The target is a DUF3865 domain-containing protein from Actinomycetes.

Target sequence: MQSLDEFFSGLNAEVKATDCVDNDFFAAFRAQKLNVDDVQKFADQYYLYIRTFPQILAGLAHRVDNEEIRRELAKTIVSELGGGGEGGMGHYKMFKNSCEPLGIVVAKAGSIDYLPETTALVEGIRALFEKGSVEAALGGHYTIELSGLPMINSFYEGFRALPGSTVESMEYFYLHLLIEREHVEWIHAAVEQATGGPESRAEIKRGALLIAGLLGDFWGALHRELVLKPVGV

Starting minibinder sequence: SEDDNEMTEENYELIEEAAEAVDTRDPEELEEVLELARKSKSRRLKRTVFKVFKDQGDMEVAMKIVDDERELILKSL

Modelled complex:
Amino acid sequence: MQSLDEFFSGLNAEVKATDCVDNDFFAAFRAQKLNVDDVQKFADQYYLYIRTFPQILAGLAHRVDNEEIRRELAKTIVSELGGGGEGGMGHYKMFKNSCEPLGIVVAKAGSIDYLPETTALVEGIRALFEKGSVEAALGGHYTIELSGLPMINSFYEGFRALPGSTVESMEYFYLHLLIEREHVEWIHAAVEQATGGPESRAEIKRGALLIAGLLGDFWGALHRELVLKPVGV
Amino acid sequence: SEDDNEMTEENYELIEEAAEAVDTRDPEELEEVLELARKSKSRRLKRTVFKVFKDQGDMEVAMKIVDDERELILKSL
Repeated sequence: MQSLDEFFSGLNAEVKATDCVDNDFFAAFRAQKLNVDDVQKFADQYYLYIRTFPQILAGLAHRVDNEEIRRELAKTIVSELGGGGEGGMGHYKMFKNSCEPLGIVVAKAGSIDYLPETTALVEGIRALFEKGSVEAALGGHYTIELSGLPMINSFYEGFRALPGSTVESMEYFYLHLLIEREHVEWIHAAVEQATGGPESRAEIKRGALLIAGLLGDFWGALHRELVLKPVGV
Repeated sequence: SEDDNEMTEENYELIEEAAEAVDTRDPEELEEVLELARKSKSRRLKRTVFKVFKDQGDMEVAMKIVDDERELILKSL
């Protein structure tokens, strides 16, 4: 049987080979190719993903029987909702706050024309976490956290170059740069607890690659719309 | 490990040194605190030191901790 180290090394390699951890959209952010209007459109799509994630993760934690797994998921839920020493402000609200000095207004509900890929990502995570196997849901969560640091760093490089940006306004980004390794460690521990044999490992990998695909499609759509800009944009 | 983030006597000393360095603006004290935070494997300690500098109004120093973490991330990609 494959060792745990070999399993995780293989899982990491497969996820990192996808567009979810590095892609042309992230590269465009690092190269500062997006103006404020582009970033407004990005923020409208991205906010749905980050605003819904803590709620969806709480739904997964609710249905997990293994108390050790549930504890690791709870650490992430508390962190995302501001309980990690940041005074109770949810991280998605910090993102909204980082946008305000740039003149970017993140709509709370009902006014955004969501891309099909935005909806597919959010609904795909919801379906997996609420109705998928626990093993596959943990695999999907693993992908989300593993992709987090490259994503946050790329967005930080772009946001901090925009007029109106200050060090103080970039709290969403620098907080995640400080804490995201912990998020990876927590889900890694949960996945370890769920790894029993070949069948559980296959489910973890299936969930991980399912979400990697949805994230890759999401970033690809943002690149198409905001960087390549089809005719008429 | 994730559980080694409990506050230790060394961690309390580092926090106290950070607070003094902010008050005095002494470059040598600031660099010593940053080097100790940089050497630590405790992410909780790094976050705590960041918050001390941030809360005491020295955001430029606080961001050096973030920049160090960014470099580690970039090297791991």

All structures and binding outcomes described here are predictions from modeled complexes, not measurements.

The first round makes the binder substitutions K51E and M63E, and predicted binding is essentially unchanged. Both add negative charge, in the fourth and fifth helices respectively. Neither this variant nor the starting design settles into a reliable position on the target, and the starting design remains the best design so far.

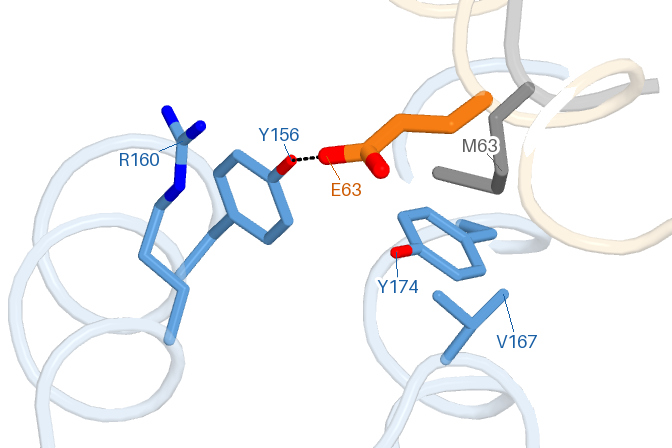
M63E near target Tyr156, Arg160, Val167 and Tyr174, with the old side chain in gray, the new one in orange and target residues in blue. Each close-up shows one of several predicted models, with close polar atoms joined by dashes; the discussion ignores those that don't recur across predictions.

With R70K and S76R, both in the fifth helix, computed binding goes down. One exchanges a basic side chain for another, and the other adds a positive charge. The binder's placement is still uncertain, so no contact explains the decline.

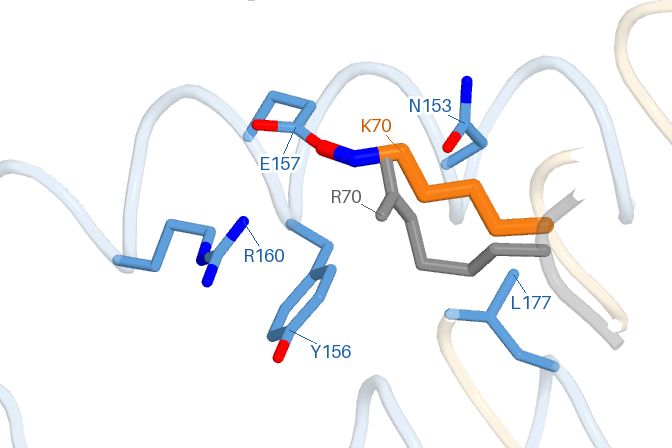
R70K with target Asn153, Tyr156, Glu157, Arg160 and Leu177.

The next round pairs E2K with F50W, and the predicted effect is negative. The charge reversal near the N-terminus and the larger ring in the fourth helix produce no dependable interface, leaving the cause open.

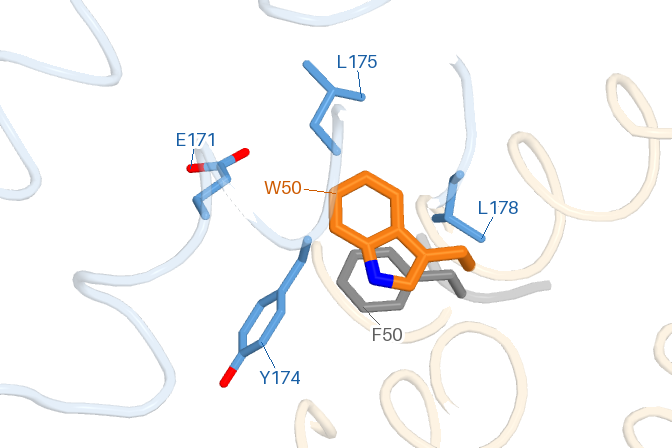
F50W beside target Glu171, Tyr174, Leu175 and Leu178.

M59F and V66M are together predicted to diminish binding. Both keep the fifth helix hydrophobic while altering its shape, but the modeled complex is too uncertain to interpret.

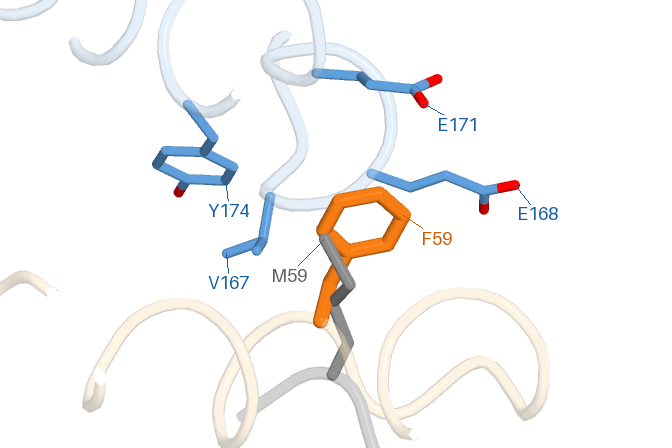
M59F with target Val167, Glu168, Glu171 and Tyr174.

E2W and L72P leave predicted binding about where it was. Proline usually disrupts a helix, but with no defined binding mode before or after, the result says little about tolerance at position 72.

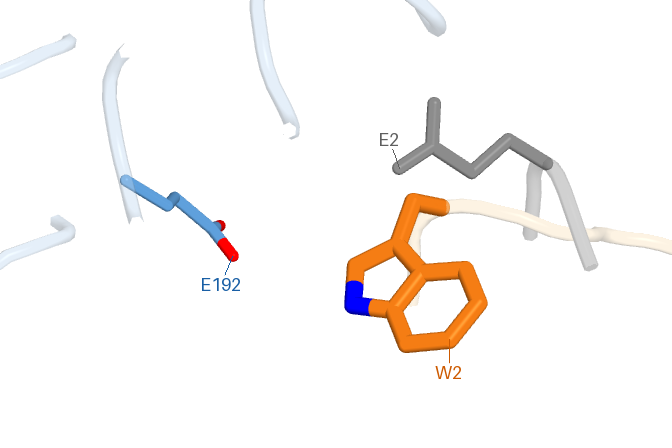
E2W near target Glu192, with the old binder overlaid on the new pose.

For V66L and S76E, the predicted effect is neutral. A larger aliphatic side chain and an added acid in the fifth helix still fail to locate the binder reliably. None of the substitutions up to this point is retained.

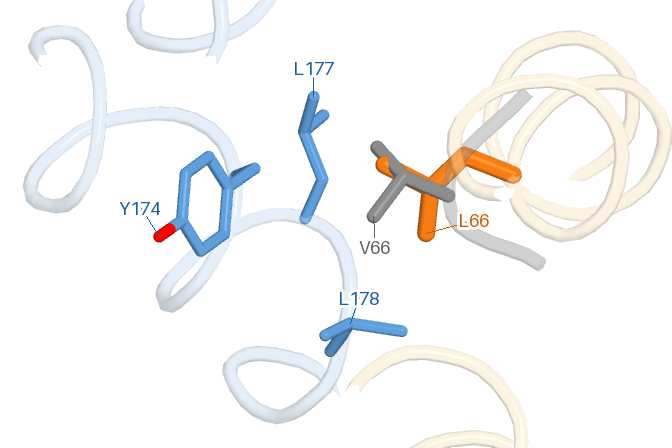
V66L with target Tyr174, Leu177 and Leu178.

The following round introduces I73L and L77W, and predicted binding is greatly improved. A well-defined complex appears. Binder Leu73, in the fifth helix, rests against target Leu149 and Leu177. Trp77, in the terminal loop, lies against target Lys16, Val21, Leu149 and Pro150. Its backbone forms a hydrogen bond with target Lys16, and it makes another to the backbone of target Leu146.

An indole offers both a broad nonpolar face and a hydrogen-bond donor, so it plausibly anchors the chain end while leucine covers the adjoining hydrophobic surface. The two share the credit, and this becomes the best design so far.

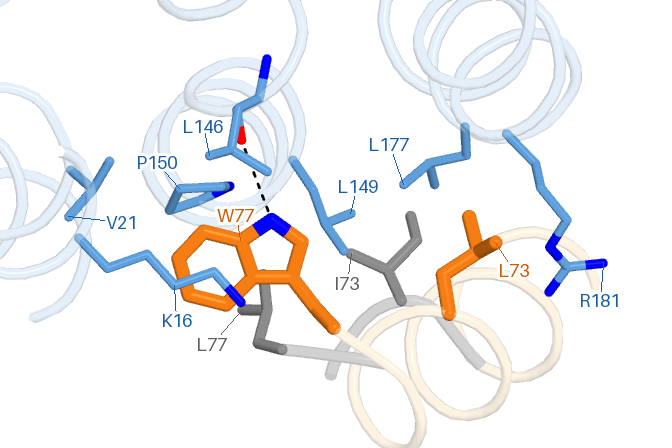
L77W and I73L with target Lys16, Val21, Leu146, Leu149, Pro150 and Leu177, the old binder overlaid on the new pose.

R70M and L73I send computed binding sharply down. Binder Arg70 forms a hydrogen bond with target Asn153 and a salt bridge with Glu157, while lying along Tyr156 and Leu177. Methionine keeps only the nonpolar contacts. Removing a possible repulsion from nearby target Arg160 evidently does not compensate. At position 73, isoleucine reaches target Leu149 but not Leu177, perhaps because it branches closer to the backbone. Either loss could matter, and the pair is discarded.

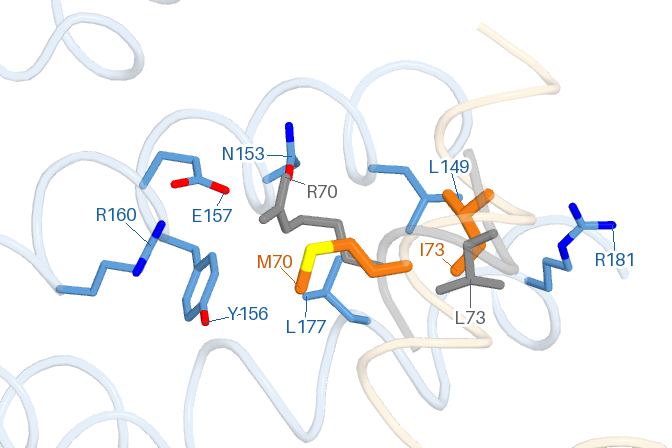
R70M and L73I among target Leu149, Asn153, Tyr156, Glu157, Arg160 and Leu177.

When R70M is combined with F50Y, the predicted effect is strongly negative. The binder no longer has a dependable placement. Its Phe50 had contacted target Val167, Glu171 and Tyr174, where an added hydroxyl may be hard to accommodate. Two setbacks involving Met70 suggest that the arginine's polar interactions are valuable, although neither round isolates it.

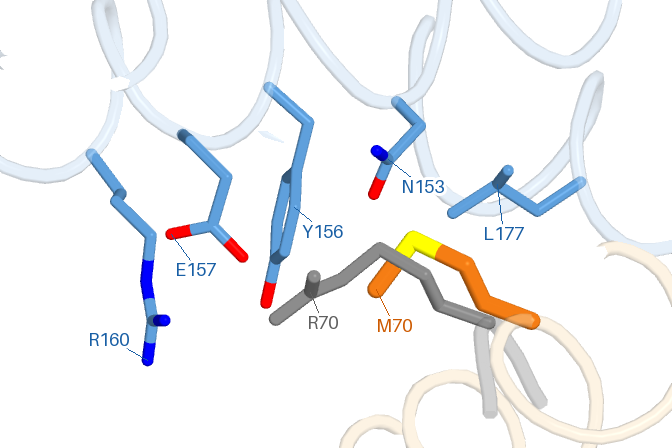
R70M with target Asn153, Tyr156, Glu157, Arg160 and Leu177.

R43M and R47S, in the fourth helix, are predicted to diminish binding greatly. Binder Arg43 and Arg47 both lean on target Leu178, and they form salt bridges with target Glu182 and Glu86 respectively. Met43 preserves the leucine contact, Ser47 only grazes it, and both bridges vanish as the binder shifts. Removing both positive charges probably leaves this acidic part of the target without a partner.

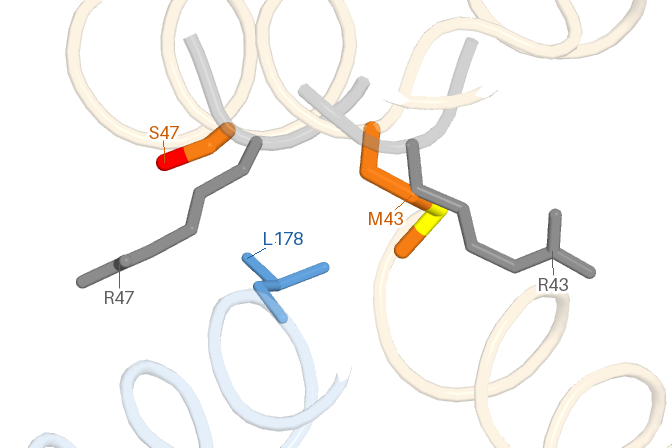
R47S and R43M by target Leu178, with the old binder overlaid on the new pose.

With D67Q and L73A, predicted binding is reduced. Binder Asp67, in the fifth helix, has a hydrogen bond to target Tyr156 and a salt bridge to Arg160, whereas neutral glutamine holds no lasting contact. Ala73 touches target Leu149 and Arg181 but misses Leu177. The binder moves and its arginines find new acidic partners, which apparently fails to offset the losses.

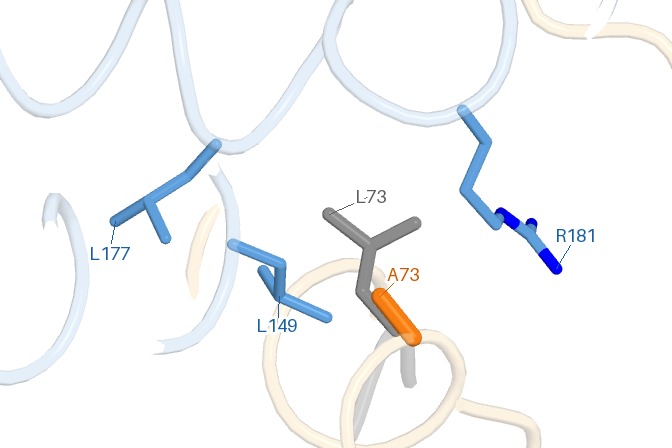
L73A with target Leu149, Leu177 and Arg181.

Computed binding falls steeply after K46A and K54M, both in the fourth helix. Alanine gives up the contact that binder Lys46 makes with target Leu178. Lys54 spans target Val167, Glu168 and Glu171 and forms a salt bridge with the last. Methionine still touches Glu171 but cannot pair with its charge, a likely contributor to the decline. The best design so far is still the one with I73L and L77W.

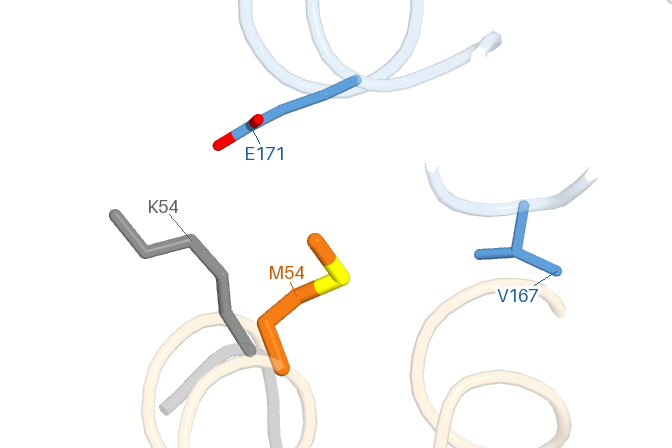
K54M with target Val167 and Glu171, the old binder overlaid on the new pose.

The next round brings R43S and S76E, and predicted binding is improved. Where binder Ser76 only brushes target Arg181, glutamate forms a salt bridge with it. Ser43 touches target Glu182 without the arginine's charge pairing, but the binder shifts and its Arg47 takes over that bridge, leaving target Glu86. Binder Phe50 now reaches target Leu178, and Met59 reaches target Tyr174.

Arg43 thus seems dispensable when Arg47 is present. S76E showed no benefit earlier alongside V66L, possibly because a surface salt bridge helps only once the binder is anchored. Both substitutions are carried forward.

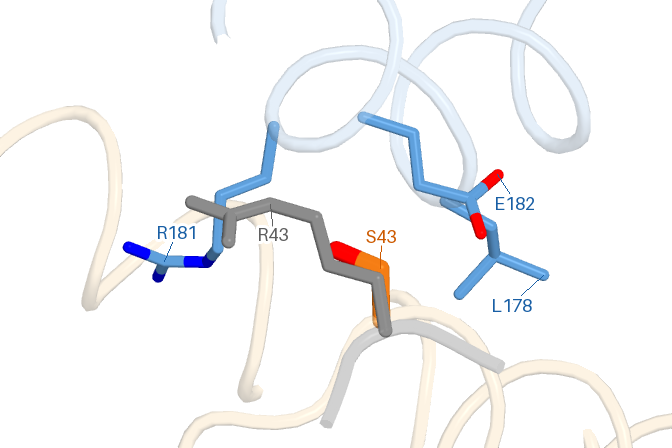
R43S with target Leu178, Arg181 and Glu182, the old binder overlaid on the new pose.

M63E and I65V, in the fifth helix, are predicted to boost binding. Binder Met63 lies against target Val167 and Tyr174. Glutamate keeps the tyrosine contact and adds a hydrogen bond to it, while position 65 only skims target Leu178 with either side chain. Elsewhere, binder Lys54 regains its bridge to target Glu171, and binder Asp67 its hydrogen bond to target Tyr156.

The contacts point to Glu63 as the likelier contributor, though it is not tested alone. Its lack of effect with K51E in the first round may reflect the absence of a defined interface then. This variant is now the best design so far.

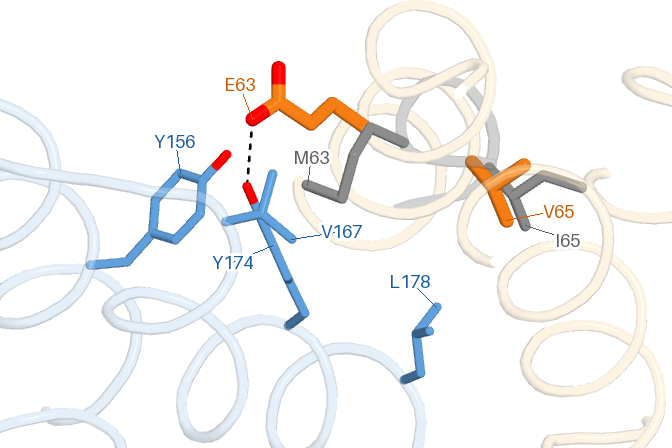
M63E and I65V with target Tyr156, Val167, Tyr174 and Leu178.

For K54M with Q56H, the predicted effect is strongly negative. Binder Met54 touches target Val167 in place of the lysine's salt bridge to Glu171, and binder Met59 loses target Tyr174. Position 56 has no persistent target contact as glutamine or histidine. Both rounds containing K54M fare badly, suggesting that the charge matters and a chain of similar length is not enough.

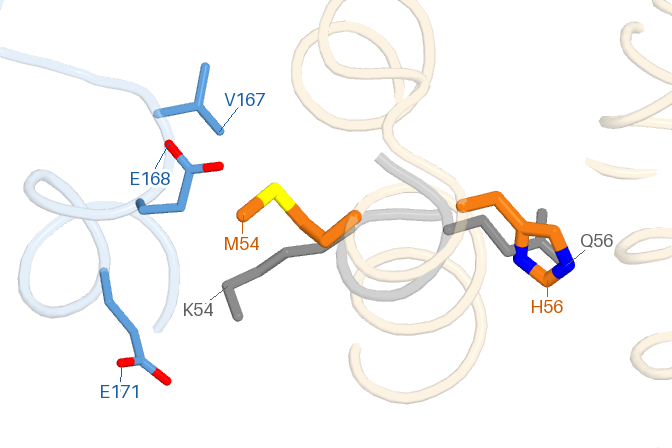
K54M and Q56H with target Val167, Glu168 and Glu171.

E16D and E35K, in the binder's second and third helices, bring computed binding down. Neither position engages the target steadily before or after, so the contacts do not explain the result. An effect on helix stability or overall charge is conceivable.

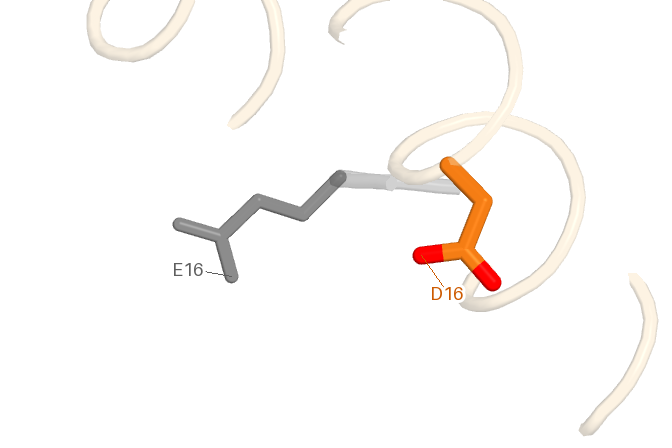
E16D, with the old binder overlaid on the new pose and no target residue close enough to draw.

Predicted binding is greatly reduced by E63V and W77I. Binder Val63 still touches target Tyr174 but cannot form a hydrogen bond with it. Ile77 keeps target Leu149 and Pro150 while losing Val21 and all interaction with Lys16. Binder Asp67 also lets go of target Tyr156 and Arg160. Hydrophobicity alone seems insufficient at these positions, though their separate contributions are unknown.

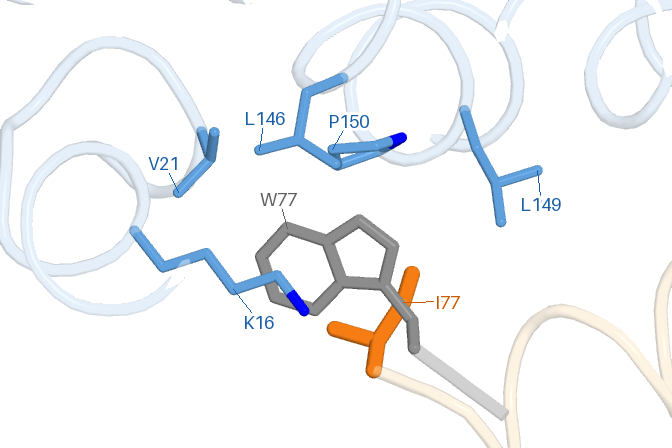
W77I with target Lys16, Val21, Leu146, Leu149 and Pro150.

F50I and E69D are predicted to diminish binding severely. Binder Phe50 covers target Tyr174 and Leu178, but isoleucine reaches only the leucine. In the fifth helix, Asp69 retains the glutamate's contact with target Leu178 yet loses its salt bridge to Arg181, presumably because it is one methylene shorter. Binder Arg47 also loses its bridge to target Glu182. The pair is not kept.

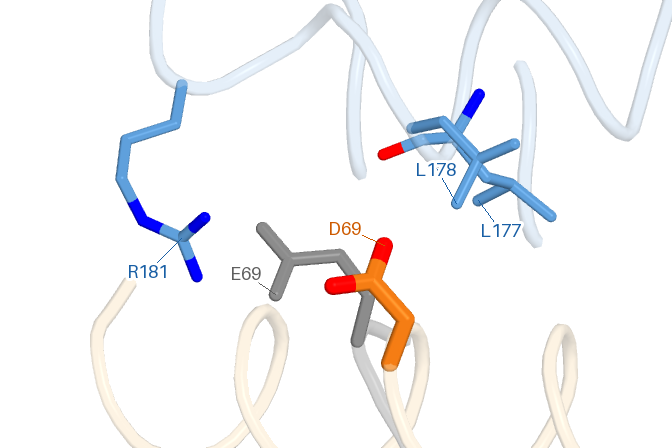
E69D with target Leu177, Leu178 and Arg181.

The best design overall carries R43S, M63E, I65V, I73L, S76E and L77W. Its modeled interface is well defined, and its predicted binding is greatly improved over the start.

Final sequence: SEDDNEMTEENYELIEEAAEAVDTRDPEELEEVLELARKSKSSRLKRTVFKVFKDQGDMEVAEKVVDDERELLLKEW

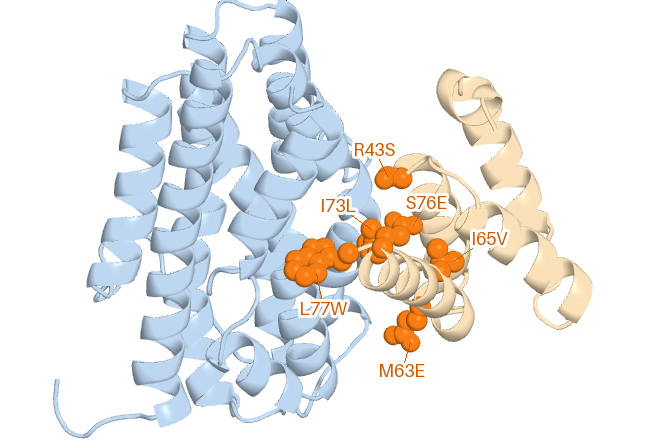
The final complex, with the target pale blue, the binder pale orange and side chains that differ from the start as orange spheres.

The predictions favor a binder whose fourth and fifth helices cover the target's exposed nonpolar surface, with a large aromatic residue at the chain end. Binder Trp77 lies across target Lys16, Val21, Leu149 and Pro150, with Leu73 and Leu74 adjoining it on target Leu149. Binder Phe50, Met59 and Val66 gather around target Tyr174, and the phenylalanine and valine also cover target Leu178.

Around this core, the predictions favor matched charges with enough reach. On the binder, Arg47, Lys54 and Arg70 pair with target Glu182, Glu171 and Glu157 respectively. Binder Asp67 meets target Arg160 and Tyr156, while binder Glu69 and Glu76 both meet target Arg181. Hydrogen bonds run from binder Glu63 to target Tyr174 and from the small Ser43 to the backbone of target Leu178.

The modeled results argue against neutralizing binder positions 47, 54, 67 and 70, shortening Glu69, putting valine at 63, or replacing Phe50, Leu73 and Trp77 with the alternatives tried. Because the substitutions come in pairs, these preferences are inferences, best supported where a position shows the same pattern with different partners.